Tuning an antibody Fv against a Streptomyces zinc-binding dehydrogenase

The surface this antibody covers on its target, a zinc-binding dehydrogenase from Streptomyces, is a largely hydrophobic helix face, together with neighbouring strand and loop residues. All structures and changes in binding described here are computational predictions, not experimental observations.

The target sequence, possibly a single domain of the enzyme: MKSGETVVMDGAAGGVGSVAVQIARHLGATVIGTASERNHEYLRSLGAEPVTYGEGFVERVRAVAKKGVDAAFDAAGKGSLSALV

The starting Fv: VH: QVQLVQSGAEVKKPGSSVKVSCKASGGSVSRNIISWVRQAPGQGLEWMGWIFSVIGETNYAQKFQGRVIITADESSNTAYMELNSLKSEDTAVYYCAKERLYIDELGGGPVFLLPDIWGQGTMVTVSS VL: DIVLTQTPLSLPVSLGDQASISCRSSQSLLHSDGNTFLHWYLQKPGQSPKLLIYKVSNRASGVPDRFSGSGSGTDFTLKISRVEAEDLGVYFCSQVTQNLRTTFGAGTKLELK

The two are predicted to dock like this:
Amino acid sequence: MKSGETVVMDGAAGGVGSVAVQIARHLGATVIGTASERNHEYLRSLGAEPVTYGEGFVERVRAVAKKGVDAAFDAAGKGSLSALV
Amino acid sequence: QVQLVQSGAEVKKPGSSVKVSCKASGGSVSRNIISWVRQAPGQGLEWMGWIFSVIGETNYAQKFQGRVIITADESSNTAYMELNSLKSEDTAVYYCAKERLYIDELGGGPVFLLPDIWGQGTMVTVSS
Amino acid sequence: DIVLTQTPLSLPVSLGDQASISCRSSQSLLHSDGNTFLHWYLQKPGQSPKLLIYKVSNRASGVPDRFSGSGSGTDFTLKISRVEAEDLGVYFCSQVTQNLRTTFGAGTKLELK
């Protein structure tokens, strides 16, 4: 992961996900985190741009990541990230 | 509860390398931060580095940069620490540990506690 | 990396004494977010280290009130108001940088006179 990259963290509001967000931000990445709407303020406080998962989430991610997505990480272990890279 | 079991003691010659294994049970090596800390006989603790496999990142102490390689294998649930170009000063007990991650709920950043789950330690002796 | 210097390296005491251990860092540990990740550990003979104090002054769960931490910037202190036999061992300070790099002090051995 390199400075200036855009990365997606699936499950970003969870225990593992929130740590991953913070470390990625510290390394200079722009972080887009998937989470339910009630966790969006929390993700913003960690410095991530929140996106609701579920139907249409790929389009929501692409609307935020105008330059595209360089990597996607599955902090929740659900295995749904291939569509983004 | 996570348990960490390390490989057995090793005797090495100067200039060689050692690779210590750390197998987890009751938890996932790849979903945790695994760190390596050594302690020379009668000496203090020395942090060597960590791996966080979720984001594919490693971080090494400056003293060991260029000599240490920390890896993890998800399929065997095992972390590894390899130390190259061994010297007599590298004689120590090597510990792997799972970091307990303490995050301020208000987003104040992570607090790394010294690991709450330690391997039993691996004695590496470097002698001619 | 940041160097932590502990004094004294050996601290002989009698049970019931007060004890004071100093940790000085080579640079300020105040992070840009206002946090200071300076921690204290006790390692008893044959055991792994155990967390006592995190973030300068917060006692870890189960740590008695006789332990207290203080300090800011580069100078930090661990105090034990009344030493008990279970407190004997080696005390380490440690710090974690904003990029998650840890260093330890060399340790202070608290031992009976």
């Amino acid at each position: 992961m390199k400075s200036g990259e855009t990365v997606v963290m699936d499950g970003a509001a969870g225990g593992v996900g929130s740590v991953a967000v913070q470390i990625a931000r510290h390394l200079g990445a722009t972080v887009i985190g998937t989470a339910s709407e009630r966790n969006h303020e929390y993700l913003r406080s960690l410095g991530a741009e929140p996106v609701t998962y579920g139907e249409g989430f790929v389009e929501r991610v692409r609307a935020v990541a105008k330059k595209g997505v360089d990597a996607a990480f599955d902090a929740a272990g659900k295995g749904s990230l291939s569509a983004l890279v | 509860q996570v348990q960490l079991v390390q490989s057995g003691a090793e005797v090495k010659k100067p200039g060689s390398s050692v690779k210590v294994s750390c197998k987890a049970s009751g938890g996932s090596v790849s979903r945790n931060i695994i760190s390596w800390v050594r302690q020379a006989p009668g000496q203090g603790l020395e942090w060597m580095g960590w791996i966080f496999s979720v984001i594919g990142e490693t971080n090494y102490a400056q003293k060991f940069q260029g000599r240490v390689i920390i890896t993890a294998d998800e399929s065997s649930n095992t972390a590894y620490m390899e130390l190259n170009s061994l010297k007599s000063e590298d004689t120590a007990v090597y510990y792997c540990a799972k970091e307990r991650l303490y995050i301020d709920e208000l987003g104040g950043g992570p607090v790394f506690l010294l690991p709450d789950i330690w391997g039993q330690g691996t004695m590496v002796t470097v002698s001619s | 990396d940041i160097v932590l210097t502990q004094t004294p390296l050996s601290l002989p005491v009698s049970l019931g004494d007060q004890a004071s251990i100093s940790c000085r860092s080579s640079q300020s540990l105040l992070h840009s977010d206002g946090n200071t990740f300076l921690h204290w550990y006790l390692q008893k003979p044959g055991q792994s280290p155990k967390l006592l104090i995190y973030k300068v002054s917060n006692r870890a769960s189960g740590v008695p009130d006789r332990f207290s931490g203080s300090g800011s910037g580069t100078d930090f202190t661990l105090k034990i108001s009344r030493v008990e036999a279970e407190d004997l061992g080696v005390y380490f300070c440690s710090q974690v940088t904003q990029n998650l790099r840890t260093t330890f002090g060399a340790g202070t051995k608290l031992e009976l006179k």

Numbering runs sequentially along each chain rather than by an antibody scheme, and binder residues always carry VH or VL. At the start, CDR-H2 lays VH F52, VH V54 and VH I55 across target V16, V19, A20 and I23. CDR-H3 meets target V19 and Q22, while CDR-L3 reaches target I23 and H26. Each mutant is built from and compared with the incumbent, the best design so far.

1. The first mutant combines VH R31->L in CDR-H1 with VH W50->T in CDR-H2. The arginine hydrogen-bonds to the backbone of target A75, and the tryptophan grazes target I23. The pair is predicted to diminish binding and is dropped. The mutant cannot be placed reliably on the target, so there are no contacts to interpret, and neither edit can be blamed alone.

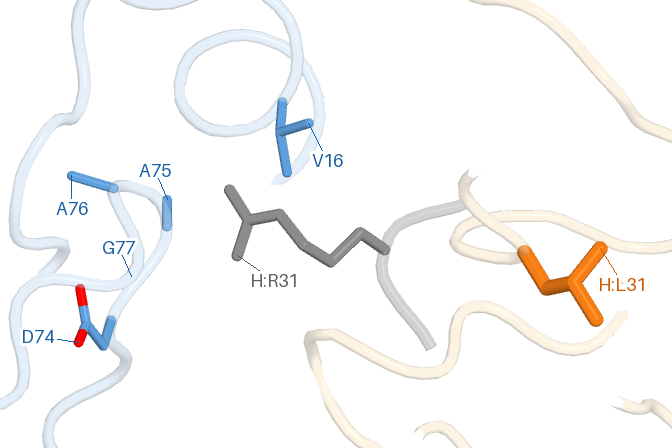
VH R31->L overlaid on the earlier pose, with the old side chain gray, the new one orange, and target V16, D74, A75, A76 and G77 blue. The close-ups each come from a single predicted structure, whose polar contacts are dashed; the text goes by what most predictions agree on, which may be fewer bonds.

2. VH F52->Y adds a hydroxyl to a ring lying against target V19, A20 and I23. Predicted binding is about the same, and the incumbent stays. The tyrosine keeps target A20 and I23 but not V19, while VH R31 loses its hydrogen bond and VH I55 leaves target M9. Keeping an aromatic ring probably preserves the packing that matters most.

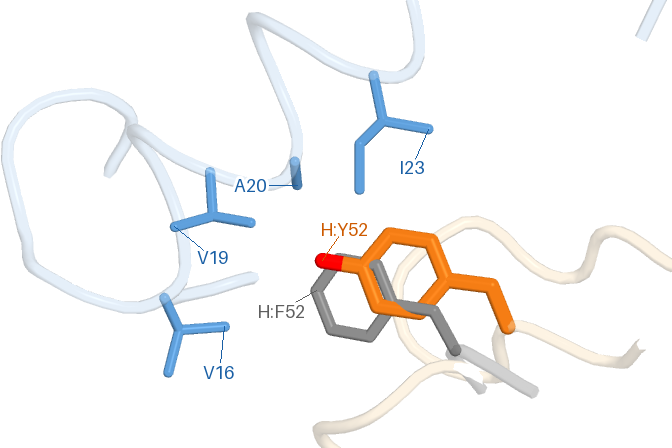
VH F52->Y with target V16, V19, A20 and I23.

3. VH L101->I and VH G109->Q both fall in CDR-H3, where the leucine rests on target V19 and the glycine brushes target Q22. The mutant ties with the incumbent in silico and is not kept. Isoleucine still covers target V19, as suits a similar aliphatic group, and the glutamine only skims target L46.

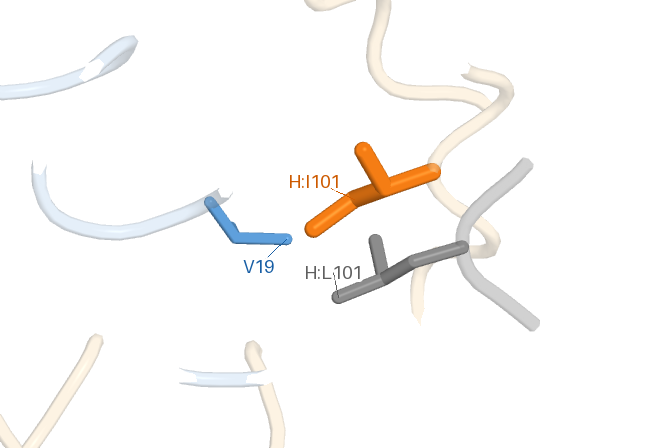
VH L101->I beside target V19.

4. VH P110->T replaces a CDR-H3 proline that sits against target Q22. The predicted stability of the complex hardly moves, so proline remains. Threonine makes only glancing contact with that glutamine, suggesting that neither the ring nor its packing is essential.

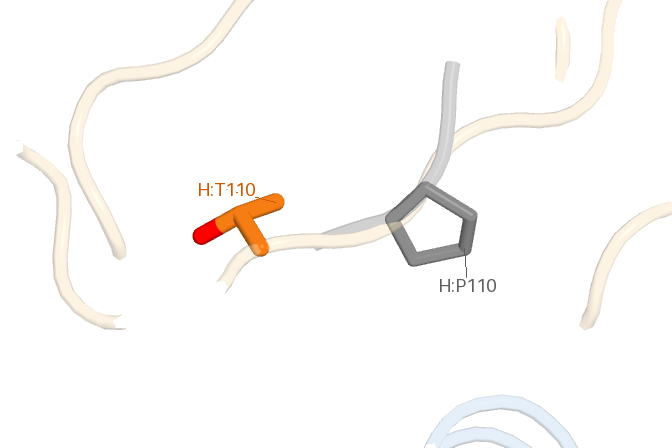
VH P110->T, with the old binder overlaid on the new pose.

5. VH R31->D reverses the charge of the residue bonded to the backbone of target A75. The edit is neutral in silico and is set aside. Aspartate gives up the hydrogen bond and lies against target V16 instead. The position apparently needs no positive charge, and the bond seems dispensable or replaceable.

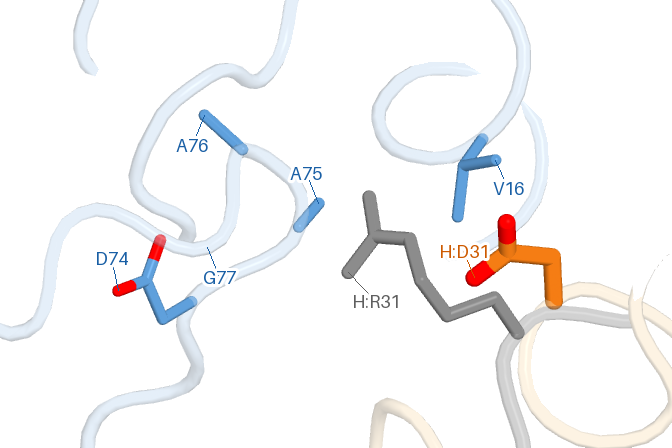
VH R31->D with target V16, D74, A75, A76 and G77.

6. VH E57->K is another charge reversal, at a CDR-H2 glutamate that contacts target M1 and L27 and hydrogen-bonds to the backbone of the former. Modelled binding is essentially unchanged, and the incumbent holds. Lysine retains only the contact with target L27, for which the aliphatic stem of either side chain may suffice.

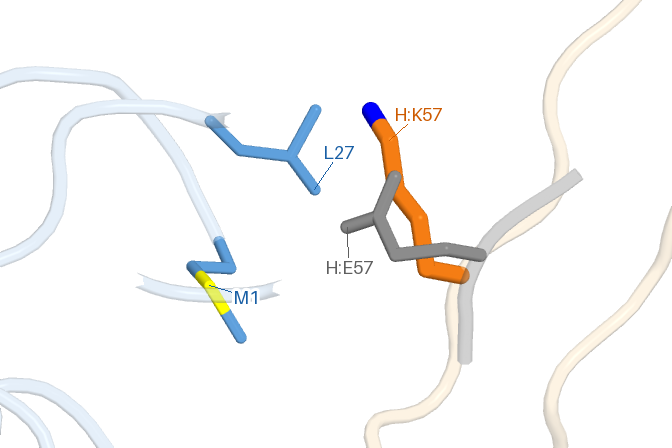
VH E57->K with target M1 and L27.

7. VH G108->P alters a CDR-H3 glycine that has no persistent contact with the target. This edit is predicted to boost binding, and the mutant becomes the incumbent. The proline ring settles against target Y42. Proline pairs well with aromatic rings and also restricts a backbone that glycine leaves flexible, so either effect could contribute.

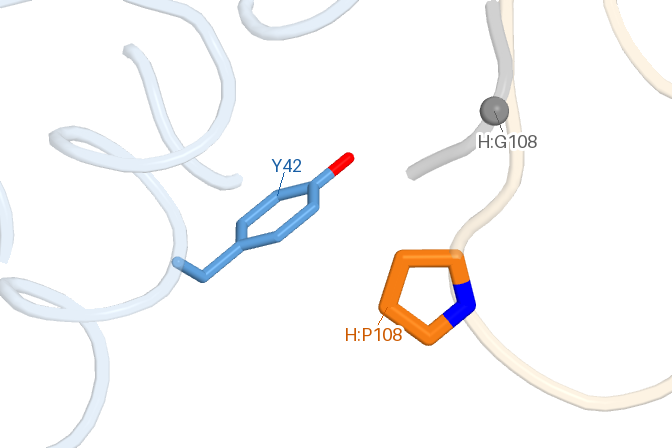
VH G108->P near target Y42, with the old binder overlaid on the new pose.

8. VH Y102->G removes a CDR-H3 side chain that leans on target G15. The mutant performs on a par with the incumbent in silico, and tyrosine is retained. Glycine makes no lasting contact, so the ring seems to contribute little as it sits in this design.

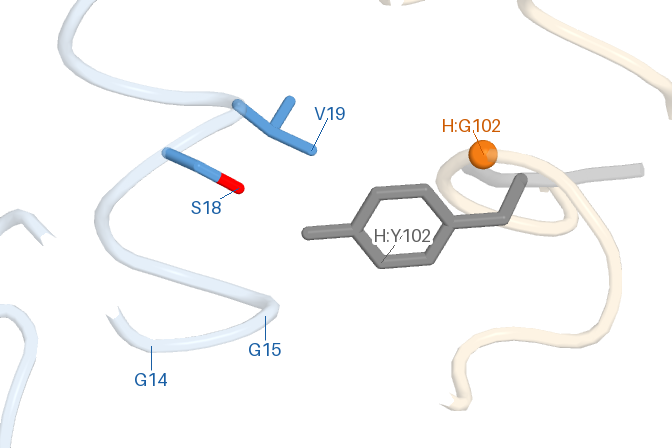
VH Y102->G with target G14, G15, S18 and V19.

9. VH W50->V shrinks the tryptophan that grazes target I23. The change is predicted to destabilize the complex and is rejected. Valine does not engage the target, and the pose shifts: VH V54 gains target A20, but VH F52 loses target V19 and A20, and VH R31 loses its hydrogen bond. The indole probably braces the binding surface, which would also fit the result of mutant 1, with threonine here.

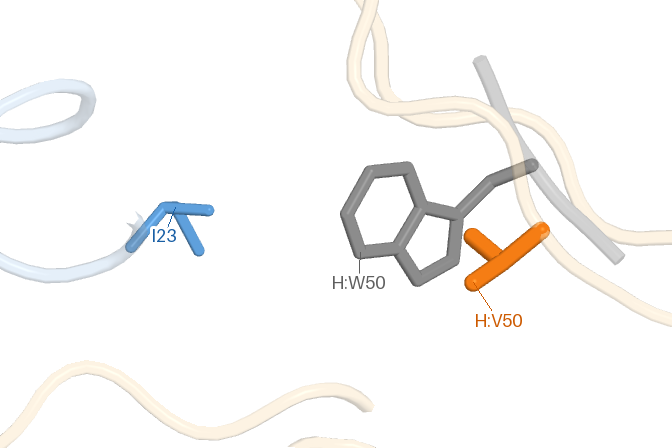
VH W50->V with target I23.

10. VH G107->K comes together with VL L100->W. The CDR-H3 glycine has no regular target partner, while the CDR-L3 leucine touches target I23. The mutant outperforms the incumbent in silico, and both edits are carried forward. The tryptophan spans target I23 and H26, VH W50 now presses on target I23, and the backbone of VH G109 hydrogen-bonds to target Q22. Since the lysine finds no steady partner, the broader aromatic surface is a plausible explanation, but the edits are not tested separately.

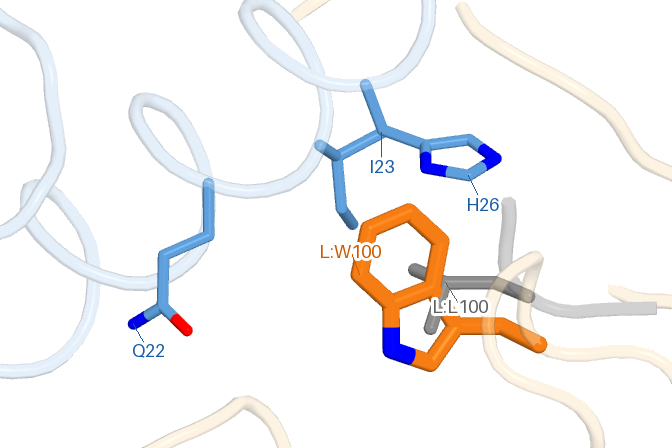
VL L100->W with target Q22, I23 and H26.

11. VH G109->S and VH V111->I change residues whose backbones hydrogen-bond to target Q22; the valine also nestles against target V19 and Q22. Predicted binding stays level, and neither edit is adopted. Isoleucine keeps the packing and serine lightly brushes target Y42, but the hydrogen bonds disappear. The contacts do not explain why that loss costs so little.

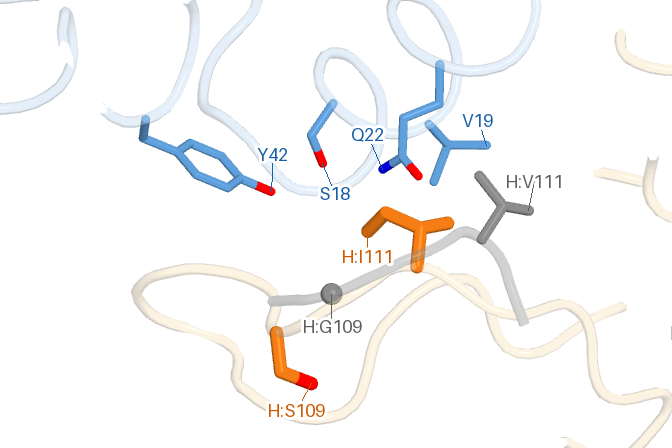
VH V111->I and VH G109->S with target S18, V19, Q22 and Y42.

12. VH F52->P replaces the ring that by now covers target V16, V19, A20 and I23. The mutant underperforms by a wide margin in silico and is discarded. The Fv adopts a different pose, with the proline against target H26. Losing the large ring likely removes the anchor on the helix, and proline may distort CDR-H2 as well.

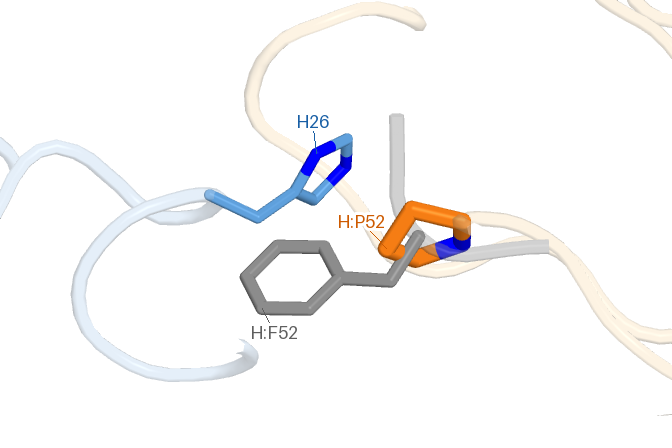
VH F52->P with target H26, the old binder overlaid on the new pose.

13. VH E57->Y is paired with VL N99->L. The glutamate bonds to the backbone of target M1 and touches target L27, and the asparagine lies against target H26. The complex is predicted to be about as stable as before, so the incumbent stands. Tyrosine keeps target L27 and leucine keeps target H26, while the hydrogen bond goes, as does the packing of VH W50 against target I23. More hydrophobic side chains seem to bring no net benefit in this combination.

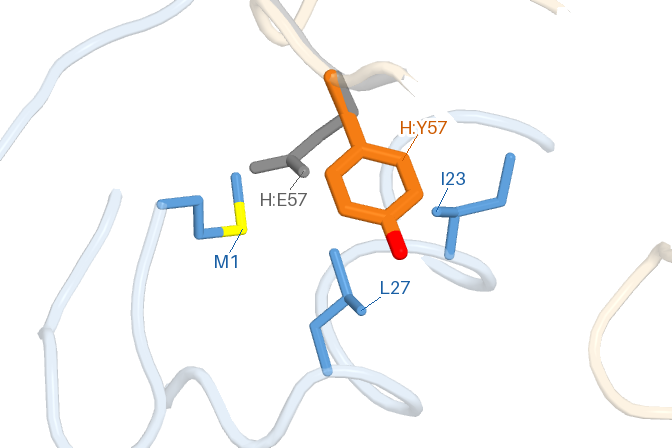
VH E57->Y with target M1, I23 and L27.

14. VH R31->M accompanies VH F52->V. The arginine contacts target V16 and bonds to the backbone of target A75, and the phenylalanine covers target V16, V19, A20 and I23. Together the edits are predicted to diminish binding sharply, and both are dropped. Methionine has no stable contact, and valine reaches only target I23. VH I33 gains target V19, but VH I55 loses target M1 and I23, and VH Y102 loses target G15. Mutants 5 and 12 make the missing ring the likelier cause, although this pair cannot prove it.

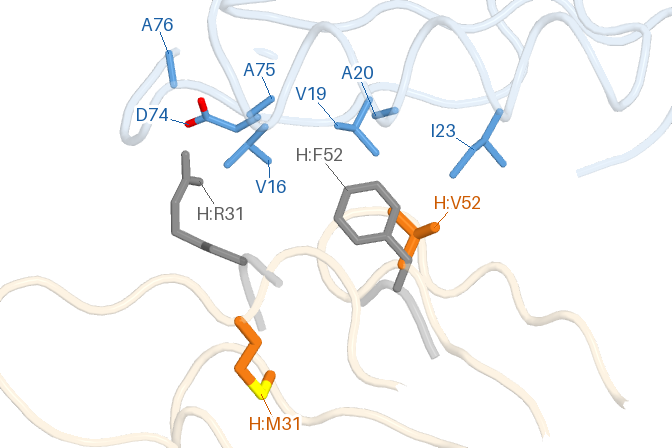
VH F52->V and VH R31->M with target V16, V19, A20, I23 and A75.

15. VL Q98->T shortens a CDR-L3 glutamine that now only skims target H26. No appreciable change in binding is predicted, and glutamine stays. Threonine falls out of steady contact, consistent with a peripheral position that has little to lose.

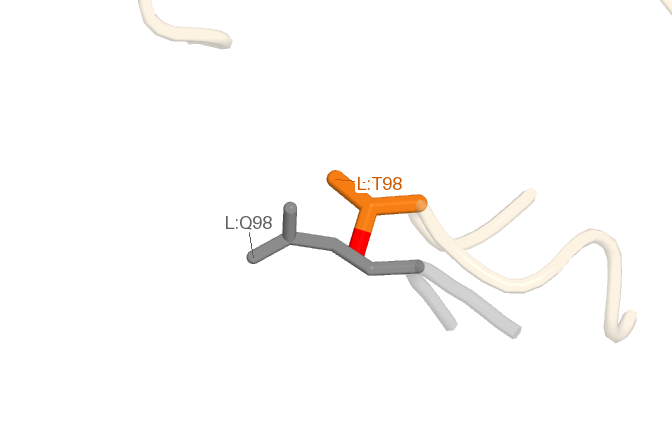
A close-up of VL Q98->T.

16. VH F112->M changes a CDR-H3 residue with no sustained target contact. The edit is predicted to stabilize the complex and is kept. Methionine does not engage the target either, but VH Y102 now hydrogen-bonds to target S18 and to the backbone of target G15 and V19, while VH P108 leaves target Y42. The effect looks indirect: a more flexible side chain may let the loop resettle and present its tyrosine better.

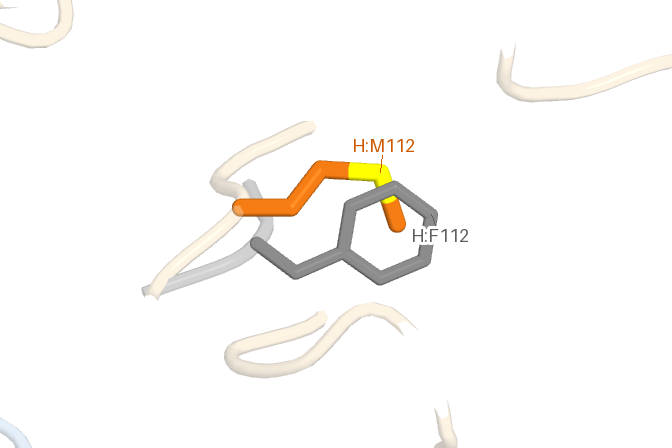
A close-up of VH F112->M.

The best design is mutant 16, which carries VH G107->K, VH G108->P, VH F112->M and VL L100->W. It far outperforms the starting Fv in silico, though its interface is predicted with only moderate confidence.

Its sequence: VH: QVQLVQSGAEVKKPGSSVKVSCKASGGSVSRNIISWVRQAPGQGLEWMGWIFSVIGETNYAQKFQGRVIITADESSNTAYMELNSLKSEDTAVYYCAKERLYIDELKPGPVMLLPDIWGQGTMVTVSS VL: DIVLTQTPLSLPVSLGDQASISCRSSQSLLHSDGNTFLHWYLQKPGQSPKLLIYKVSNRASGVPDRFSGSGSGTDFTLKISRVEAEDLGVYFCSQVTQNWRTTFGAGTKLELK

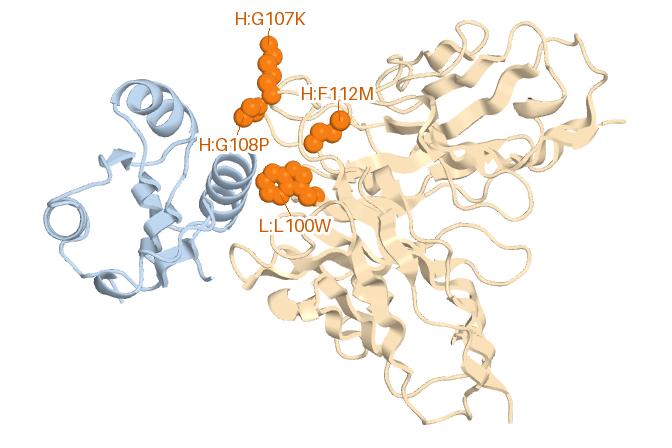
The whole final complex, with the target pale blue, the binder pale orange and side chains that differ from the start as orange spheres.

The predictions favor, above all, hydrophobic cover for target V16, V19, A20 and I23, centred on an aromatic ring at VH 52. Phenylalanine and tyrosine serve about equally. Aliphatic VH V54 and VH I55 extend that cover, though neither is varied, and tryptophan at VH 50 appears to support it. Toward target I23 and H26, the favored design has tryptophan at VL 100, tested only alongside lysine at VH 107.

In CDR-H3, the predictions favor proline at VH 108 and methionine at VH 112, possibly for the loop shape they allow. That loop sets aliphatic side chains at VH 101 and VH 111 against target V19 and offers backbone hydrogen bonds to target Q22. VH Y102 supplies further hydrogen bonds in the final model, although it is dispensable in an earlier one.

VH 31, VH 57, VH 110, VL 98 and VL 99 look more permissive, with the first two even accepting charge reversal. What the predictions argue against is trading the aromatic bulk at VH 50 or VH 52 for a small side chain, even where, as at VH 50, direct contact with the target looks slight.